# Minibinder substitutions against the ribonuclease VapC

The target is the ribonuclease VapC from Actinomycetota.

Target sequence: MSAQLVVVDSSVAVKWFVHEGENHVPAALDLLQGHLDGVVTLAAPEHLRLEVLNALRYRKLDDVHLLEAADRLDLVQLQWFAVDGALARSAVALSGKYPLTIYDAVFTALAKRLDCDLVTDDRQFAESGACQVRALG

Starting binder sequence: SIEELEEKAKEILKELGLENIFDVEAYVADGKRVVQVMPIAYPNEEIKRKAREWRKRVDKLLEQ

Structure prediction before any mutation:
């Protein structure tokens, strides 16, 4: 029996690596711990890897810490989904209907495909109404 | 102290044979003490059972 499935975005995953200036860090860590324990399954599209690293670069992490974060994120073993043609087409449709970039709409499209919540700390997803959103915290 | 909490959490990792699979850091976030593990090797299903036991023991430390 598989654990409950949710999609996470970079606003959640970044909190696993930095906490200065971040809100809801304990809630983000609870999700990570649940995933590592097998109580919940965290899913994400593959481009989340780059979004997390880019956000950490913006936070001024140096190359050594960025490489460590990339390795750690891989070791977490999120349930990864390729951004295939069907997911990309869904993201285009959602981006045309809701105020989301195509990059953001991929998260929404994946949550809809998996029929699960998107867990996020980014209010744009909740305000859009494009999928079921669970606010972090 | 946070340093004592981190060391106790590391000791529990060693007791459960997890020290080569996870590392641990303790800190304060949002006014709460948190103890975070991150993998340093790929976990498997047996490791997940041990991780649940580790978390149970760490939760008791946090209640003190």
């Amino acid at each position: 029996m598989s654990a409950q499935l949710v999609v996470v975005d970079s606003s959640v995953a970044v909190k696993w690596f930095v906490h200065e200036g971040e809100n809801h860090v304990p809630a983000a860590l609870d999700l990570l711990q649940g995933h590592l324990d097998g109580v919940v399954t965290l899913a994400a599209p593959e481009h989340l890897r780059l979004e997390v690293l880019n956000a950490l670069r913006y936070r001024k992490l140096d190359d050594v810490h960025l490489l460590e974060a990339a390795d750690r994120l891989d070791l977490v073993q999120l349930q990864w989904f390729a951004v295939d043609g069907a997911l990309a087409r869904s993201a285009v449709a959602l981006s045309g209907k809701y105020p989301l970039t195509i990059y953001d709409a991929v998260f929404t499209a994946l949550a809809k495909r998996l029929d699960c919540d998107l867990v996020t700390d980014d209010r744009q997803f909740a305000e859009s109404g494009a999928c079921q959103v669970r606010a972090l915290g | 102290s946070i340093e004592e909490l981190e060391e106790k959490a590391k000791e529990i990792l060693k007791e459960l044979g997890l020290e080569n699979i996870f590392d641990v850091e303790a800190y304060v976030a949002d006014g709460k003490r948190v103890v975070q593990v991150m993998p340093i090797a790929y976990p498997n299903e047996e490791i997940k059972r041990k991780a649940r036991e580790w978390r149970k023991r760490v939760d008791k430390l946090l209640e003190q």

All structures and binding effects here are computed predictions, not experimental measurements.

## 1. M38S, Y42F, R52E

For binding to the target, M38S, Y42F and R52E together are predicted to be very harmful, leaving no reliable bound structure. In the starting binder, Met38 rests against target Phe17 and Arg72, Tyr42 hydrogen-bonds to target Asp74, and Arg52 to the backbone of target Asp37. Serine gives up hydrophobic bulk, phenylalanine lacks the hydroxyl, and glutamate brings a negative charge toward Asp37. Any of these could be responsible.

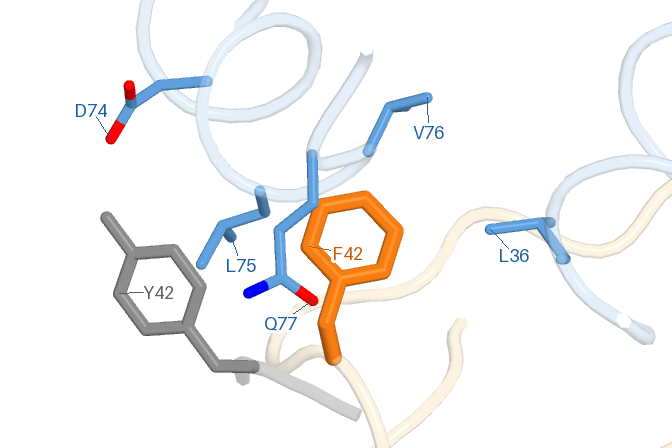
Y42F overlaid on the baseline pose near target Asp74, Leu75 and Gln77, with the old side chain gray, the new one orange and target residues blue. Throughout, dashed lines are the polar contacts of just the one model drawn; a bond that most other predictions lack is treated as absent in the text.

## 2. A41T, Y42R

In the A41T, Y42R variant, the predicted bond with the target is stronger than in the starting design, so this becomes the baseline. Both positions lie in a binder loop. Residue 41 only grazes target Leu75 before and after. Arg42 trades tyrosine's hydrogen bond and packing for glancing contact with target Asp74, Leu75 and Gln77. The contacts don't explain the gain, though a positive charge near Asp74 may help.

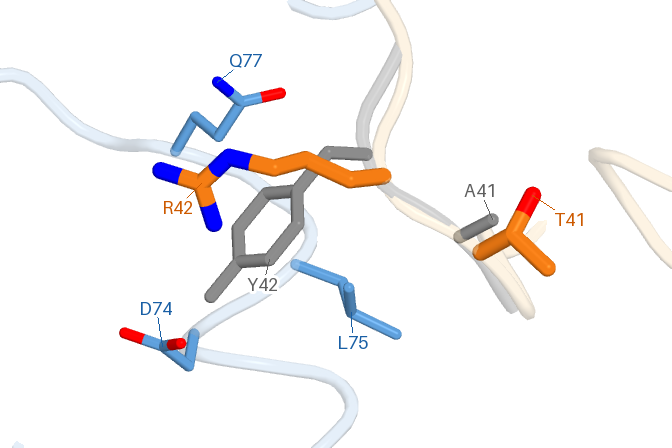
Y42R and A41T with target Asp74, Leu75 and Gln77.

## 3. I40K, W54N, R55Q

Next come I40K, W54N and R55Q. Predicted affinity falls sharply, and no dependable complex emerges. Trp54 and Arg55, on the binder's second helix, both lie against target Gln33, and their replacements offer less surface to cover it. Binder Ile40 brushes target Arg72 and Leu75, so a lysine there could also introduce charge repulsion.

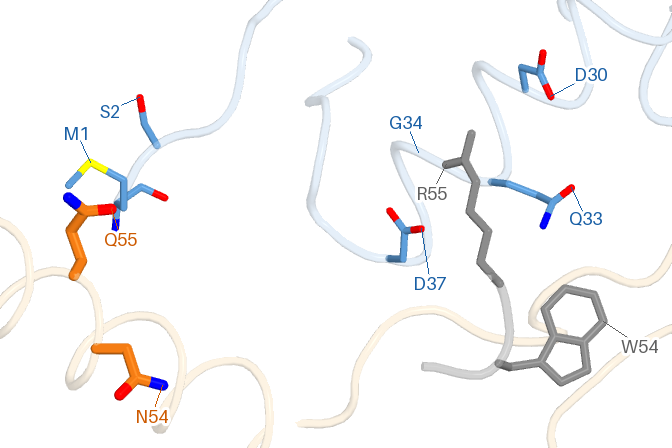
W54N and R55Q overlaid on the baseline pose near target Asp30, Gln33 and Asp37.

## 4. F22W, R55S

The F22W and R55S changes hurt modelled binding badly, and the binder's placement becomes uncertain. Phe22, on the binder's first strand, makes hydrophobic contact with target Leu36, where tryptophan's larger ring may not fit. Alternatively, serine at 55 may be too short to reach target Gln33.

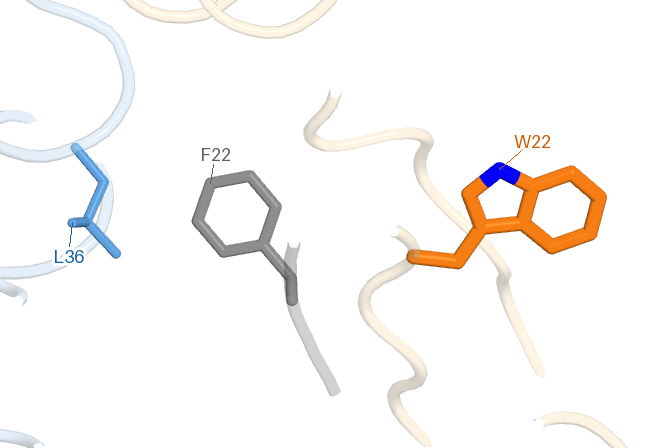
F22W overlaid on the baseline pose beside target Leu36.

## 5. D30E, K48P

For target binding, D30E with K48P is predicted to be highly damaging, with no trustworthy docking. The binder's loop residue Asp30 hydrogen-bonds to the backbone of target His24 and touches Pro26, and an extra methylene could spoil that geometry. Binder Lys48 sits against target Asp37. Proline removes its complementary charge and may distort the second helix.

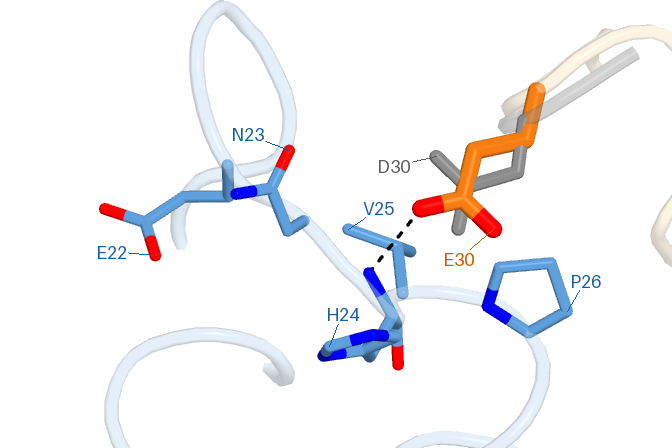
D30E with target His24, Val25 and Pro26.

## 6. V34A, Q36E, R55Q

With V34A, Q36E and R55Q, the computed association is far weaker than in the baseline and has no well-defined geometry. On the binder's second strand, Val34 covers target Pro26 and Leu29, while Gln36 hydrogen-bonds to target His19 and the Trp16 backbone. Alanine covers less, and glutamate puts a charge beside hydrophobic Leu29 without being able to donate hydrogen bonds. Binder Arg55, which meets target Gln33, is shortened too, so the cause stays open.

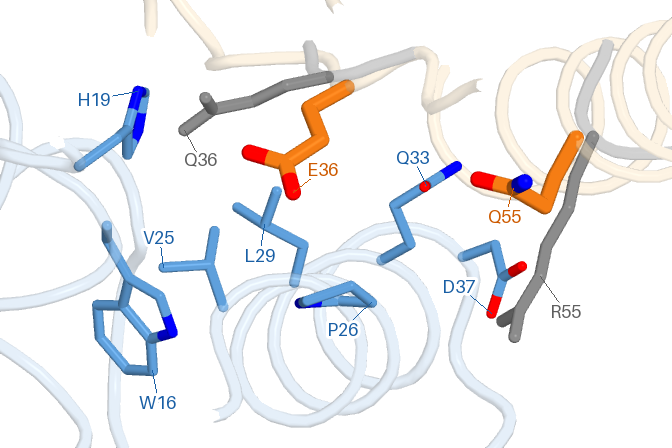
Q36E and R55Q overlaid on the baseline pose near target Trp16, His19, Leu29 and Gln33.

## 7. V35S, R42D

This variant carries V35S and R42D. Expected affinity worsens greatly, and the binder has no clear placement. Binder Val35 makes no lasting target contact, but valine favors strands, so serine could weaken the fold. Aspartate at 42 reverses the charge near target Asp74 and may be repelled.

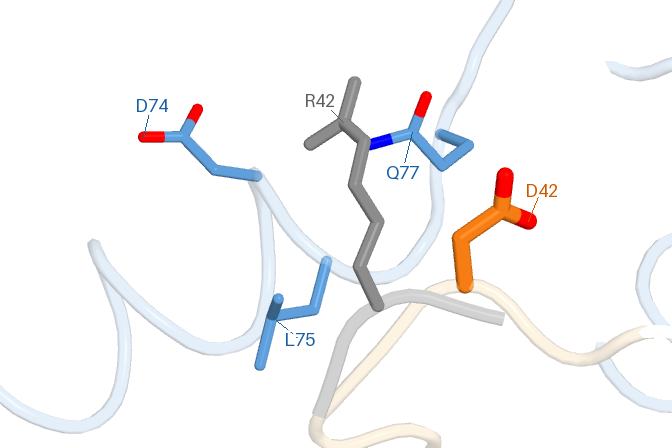
R42D with target Asp74, Leu75 and Gln77.

## 8. F22N, Y27L, R55D

Combining F22N, Y27L and R55D severely hurts predicted binding, and the model cannot settle on a complex. Asparagine replaces the binder's hydrophobic contact with target Leu36 with a small polar group. Tyr27, on the first strand, touches target Leu29 and hydrogen-bonds to His19, which leucine's side chain cannot do. Aspartate at 55 brings negative charge toward target Gln33 and its acidic neighbors. Their shares of the loss can't be separated.

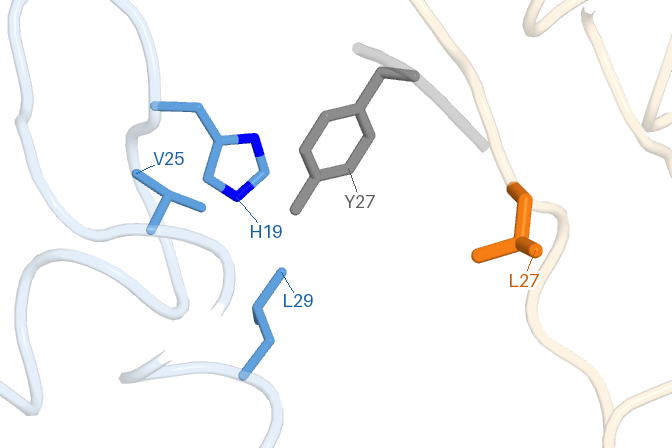
Y27L overlaid on the baseline pose near target His19, Val25 and Leu29.

## 9. Q36A, T41A, P43S

For binding to the target, Q36A, T41A and P43S are predicted to be highly beneficial, and they form the new baseline. Binder Ala36 keeps contact with target Leu29 but gives up glutamine's hydrogen bonds to Trp16 and His19, so these appear dispensable. T41A restores the starting residue, still only skimming target Leu75.

Where binder Pro43 grazed target Leu75 and Gln77, Ser43 makes a backbone hydrogen bond to Gln77. Elsewhere, binder Ile40 settles against target Arg72, and binder Tyr27 loses target Leu29. Removing proline frees a backbone NH and loosens the loop, while alanine may fit more easily against Leu29. Both are plausible explanations, and neither is tested alone.

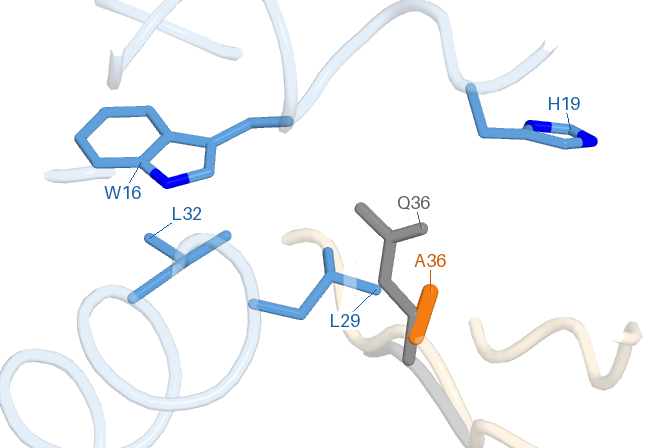
Q36A with target Trp16, His19, Leu29 and Leu32.

## 10. K32E, V37A, R42Y

In the K32E, V37A, R42Y variant, the modelled bond is much weaker than in the baseline, with no convincing bound arrangement. Binder Val37 leans on target Leu36, and alanine probably leaves a gap. Binder Lys32 has only marginal contact with target Pro26, though reversing its charge could still matter. Arg42 now rests on target Gln77, but the starting binder docks with tyrosine there, so that reversion alone is not an obvious explanation.

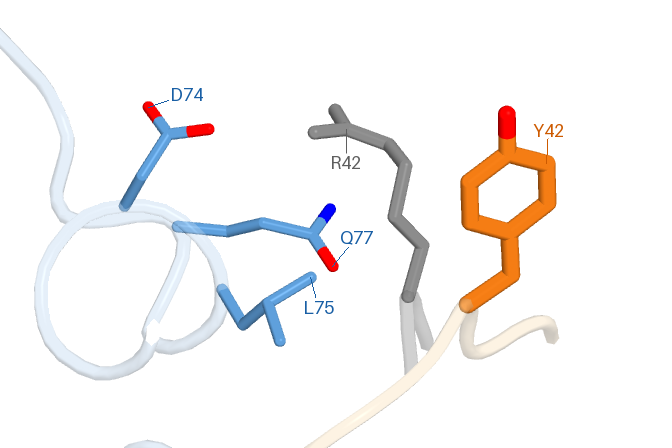
R42Y overlaid on the baseline pose near target Asp74, Leu75 and Gln77.

## 11. Y27L, A51L

Here the substitutions are Y27L and A51L. Predicted affinity drops steeply, and the docking is unreliable. Leucine removes the binder's aromatic ring from against target His19. Ala51, on the binder's second helix, sits directly against target Asp37. A methyl group reaching the target suggests a tight space, which leucine may overfill.

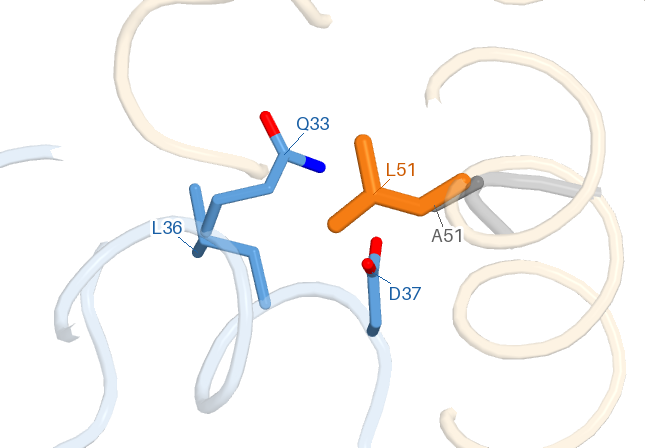
A51L overlaid on the baseline pose near target Gln33, Leu36 and Asp37.

## 12. I21V, Y27L, A51L

Making I21V along with Y27L and A51L also hurts computed binding heavily, again without a credible complex. Ile21 is a binder loop residue with no persistent target contact. Trimming it does not offset whatever the two leucines do near target His19 and Asp37.

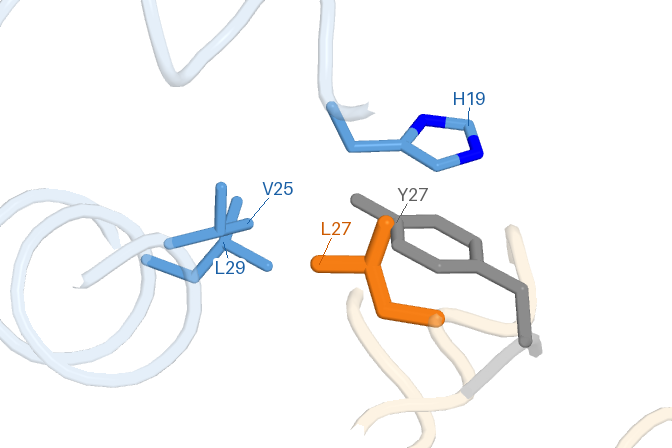
Y27L overlaid on the baseline pose beside target His19, Val25 and Leu29.

## 13. D23E, P39M, R55E

For target binding, D23E, P39M and R55E are expected to be very harmful, and the binding mode is unresolved. Binder Asp23 has no stable target contact in this baseline. Pro39, on the second strand, nestles against target Leu36, Leu75 and Val76, where a long, flexible methionine may fit poorly. Binder Arg55 now forms a salt bridge with the target's Asp30, an attraction that glutamate would turn into repulsion.

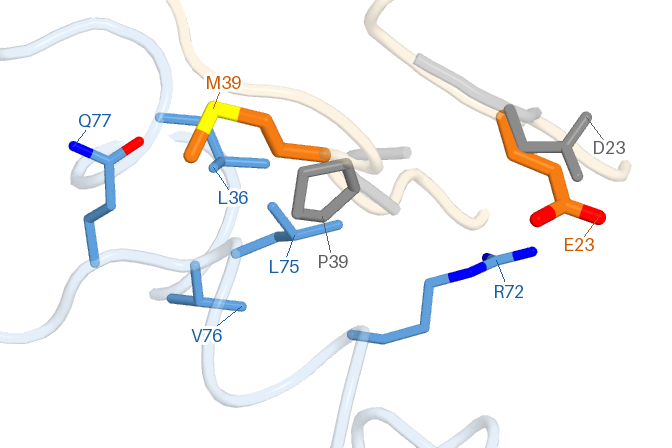
P39M and D23E overlaid on the baseline pose near target Leu36, Arg72, Leu75 and Val76.

## 14. A51L, D59E

With A51L and D59E, the predicted bond is far weaker than in the baseline, and the binder sits differently on the target. Binder Leu51 loses alanine's contact with target Asp37 and finds no steady replacement. Position 59, farther along the helix, has no lasting target contact with either acid. Since D59E is conservative, crowding at 51 is the likelier cause.

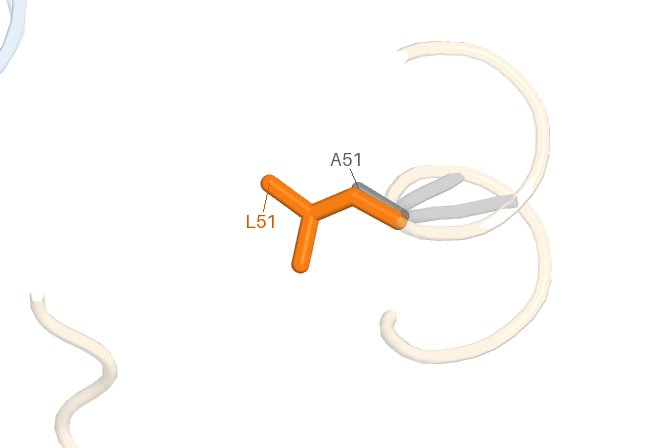
A51L with the baseline binder overlaid on the new pose, where no target residue is close enough to draw.

## 15. R49K, A51L

Now R49K accompanies A51L. Modelled affinity worsens greatly. Neither arginine nor lysine at binder position 49 engages the target, and Leu51 again loses target Asp37. Binder Phe22, Ile40 and Arg42 also come away from target Leu36, Arg72 and Gln77, respectively. A large loss with another mild companion strengthens the inference that leucine at 51 dislodges the binder.

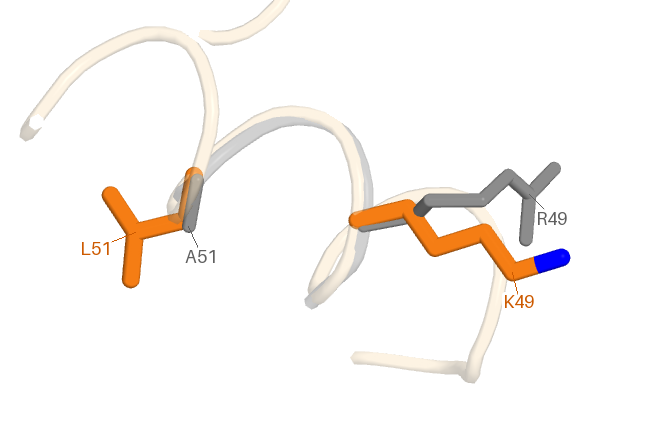
A51L and R49K with the baseline binder overlaid on the new pose, with no target residue near enough to show.

## 16. Y27T, M38L

The Y27T and M38L changes are roughly neutral for predicted binding, and the baseline stays. Binder Thr27 only brushes target His19. Leu38 keeps target Phe17 but loses Arg72, and neighboring binder Pro39 loses target Leu36. Unless the substitutions offset each other, position 27 needs no aromatic ring, and leucine supplies enough hydrophobic surface at 38. That also makes ring loss a less convincing explanation for the Y27L variants.

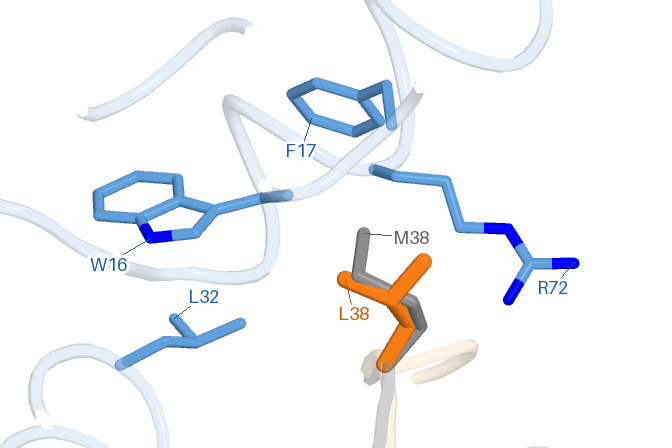
M38L with target Trp16, Phe17, Leu32 and Arg72.

## 17. I40M, A51K, R52Y

For binding to the target, I40M, A51K and R52Y are predicted to be strongly detrimental, yielding no dependable placement. Methionine alters the binder's contact with target Arg72, and tyrosine removes the arginine that hydrogen-bonds to the backbone of target Asp37. Lysine at 51 complements Asp37 in charge but, like leucine, may be too large.

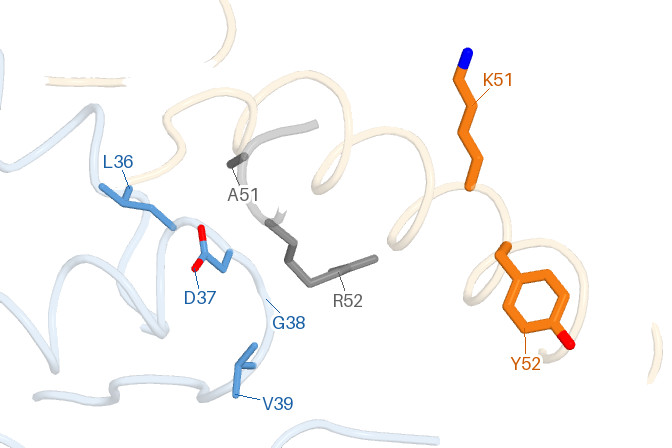
A51K and R52Y overlaid on the baseline pose near target Leu36, Asp37, Gly38 and Val39.

## 18. S43A, R55N

In the S43A, R55N variant, the computed bond is much weaker than in the baseline, and the bound structure is uncertain. Binder Ser43 bonds to target Gln77 through the backbone, which alanine could in principle preserve. Asparagine at 55 cannot form arginine's salt bridge with the target's Asp30 and has less reach toward Gln33, making it the stronger suspect.

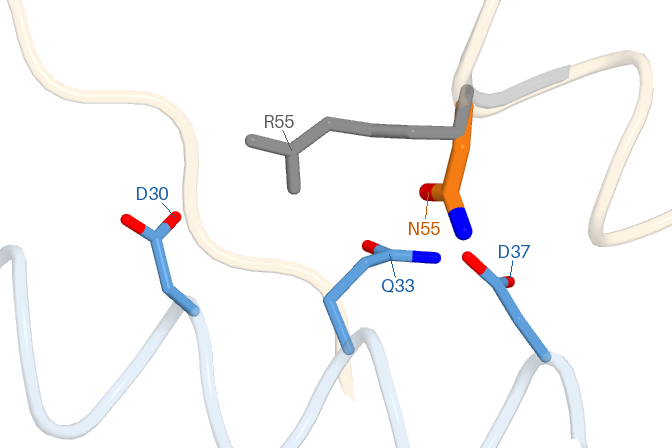
R55N overlaid on the baseline pose near target Asp30, Gln33 and Asp37.

## The resulting design and what the predictions favor

The best design is variant 9, which differs from the start by Q36A, Y42R and P43S. Its interface is modelled with confidence, and its predicted binding is far stronger than the starting binder's.

Final sequence: SIEELEEKAKEILKELGLENIFDVEAYVADGKRVVAVMPIARSNEEIKRKAREWRKRVDKLLEQ

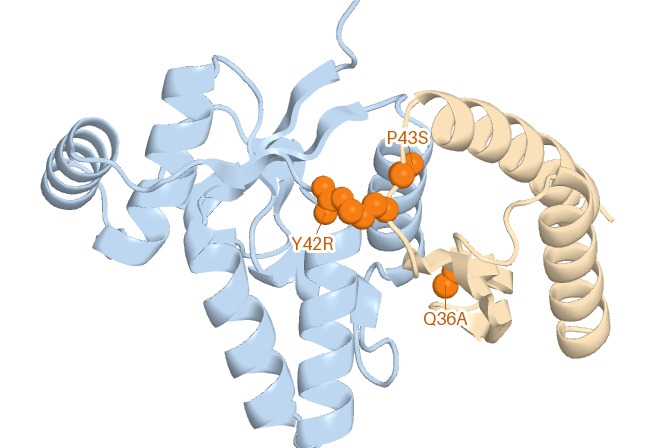
The whole final complex, with the target pale blue, the binder pale orange and side chains that differ from the start as orange spheres.

Every variant combines substitutions, so preferences at single positions are inferences.

Along the binder's strands, the predictions favor nonpolar side chains: Phe22 and Val37 against target Leu36, Val34 and a small Ala36 against target Leu29, and Pro39 against target Leu36, Leu75 and Val76. Methionine or leucine at 38 covers target Phe17. Position 27, beside target His19, appears to accept threonine as well as tyrosine.

In the binder's loops, they favor Ile40 against target Arg72, plus Arg42 and a Ser43 backbone hydrogen bond at target Gln77. The binder's Asp30 stays beside target Pro26.

On the second helix, they favor positive charge facing the target's acids, with a small residue at the close approach. Binder Lys48, Ala51 and Arg52 surround target Asp37, while Trp54 and Arg55 cover target Gln33 and Arg55 pairs with the target's Asp30.

The most consistent things to avoid are enlarging Ala51 and replacing Arg55, since every variant doing either is predicted to bind far worse. Acidic side chains at binder positions 36, 42 and 52, proline at 48, and less hydrophobic bulk at 22, 34 or 37 also appear only in variants the predictions disfavor.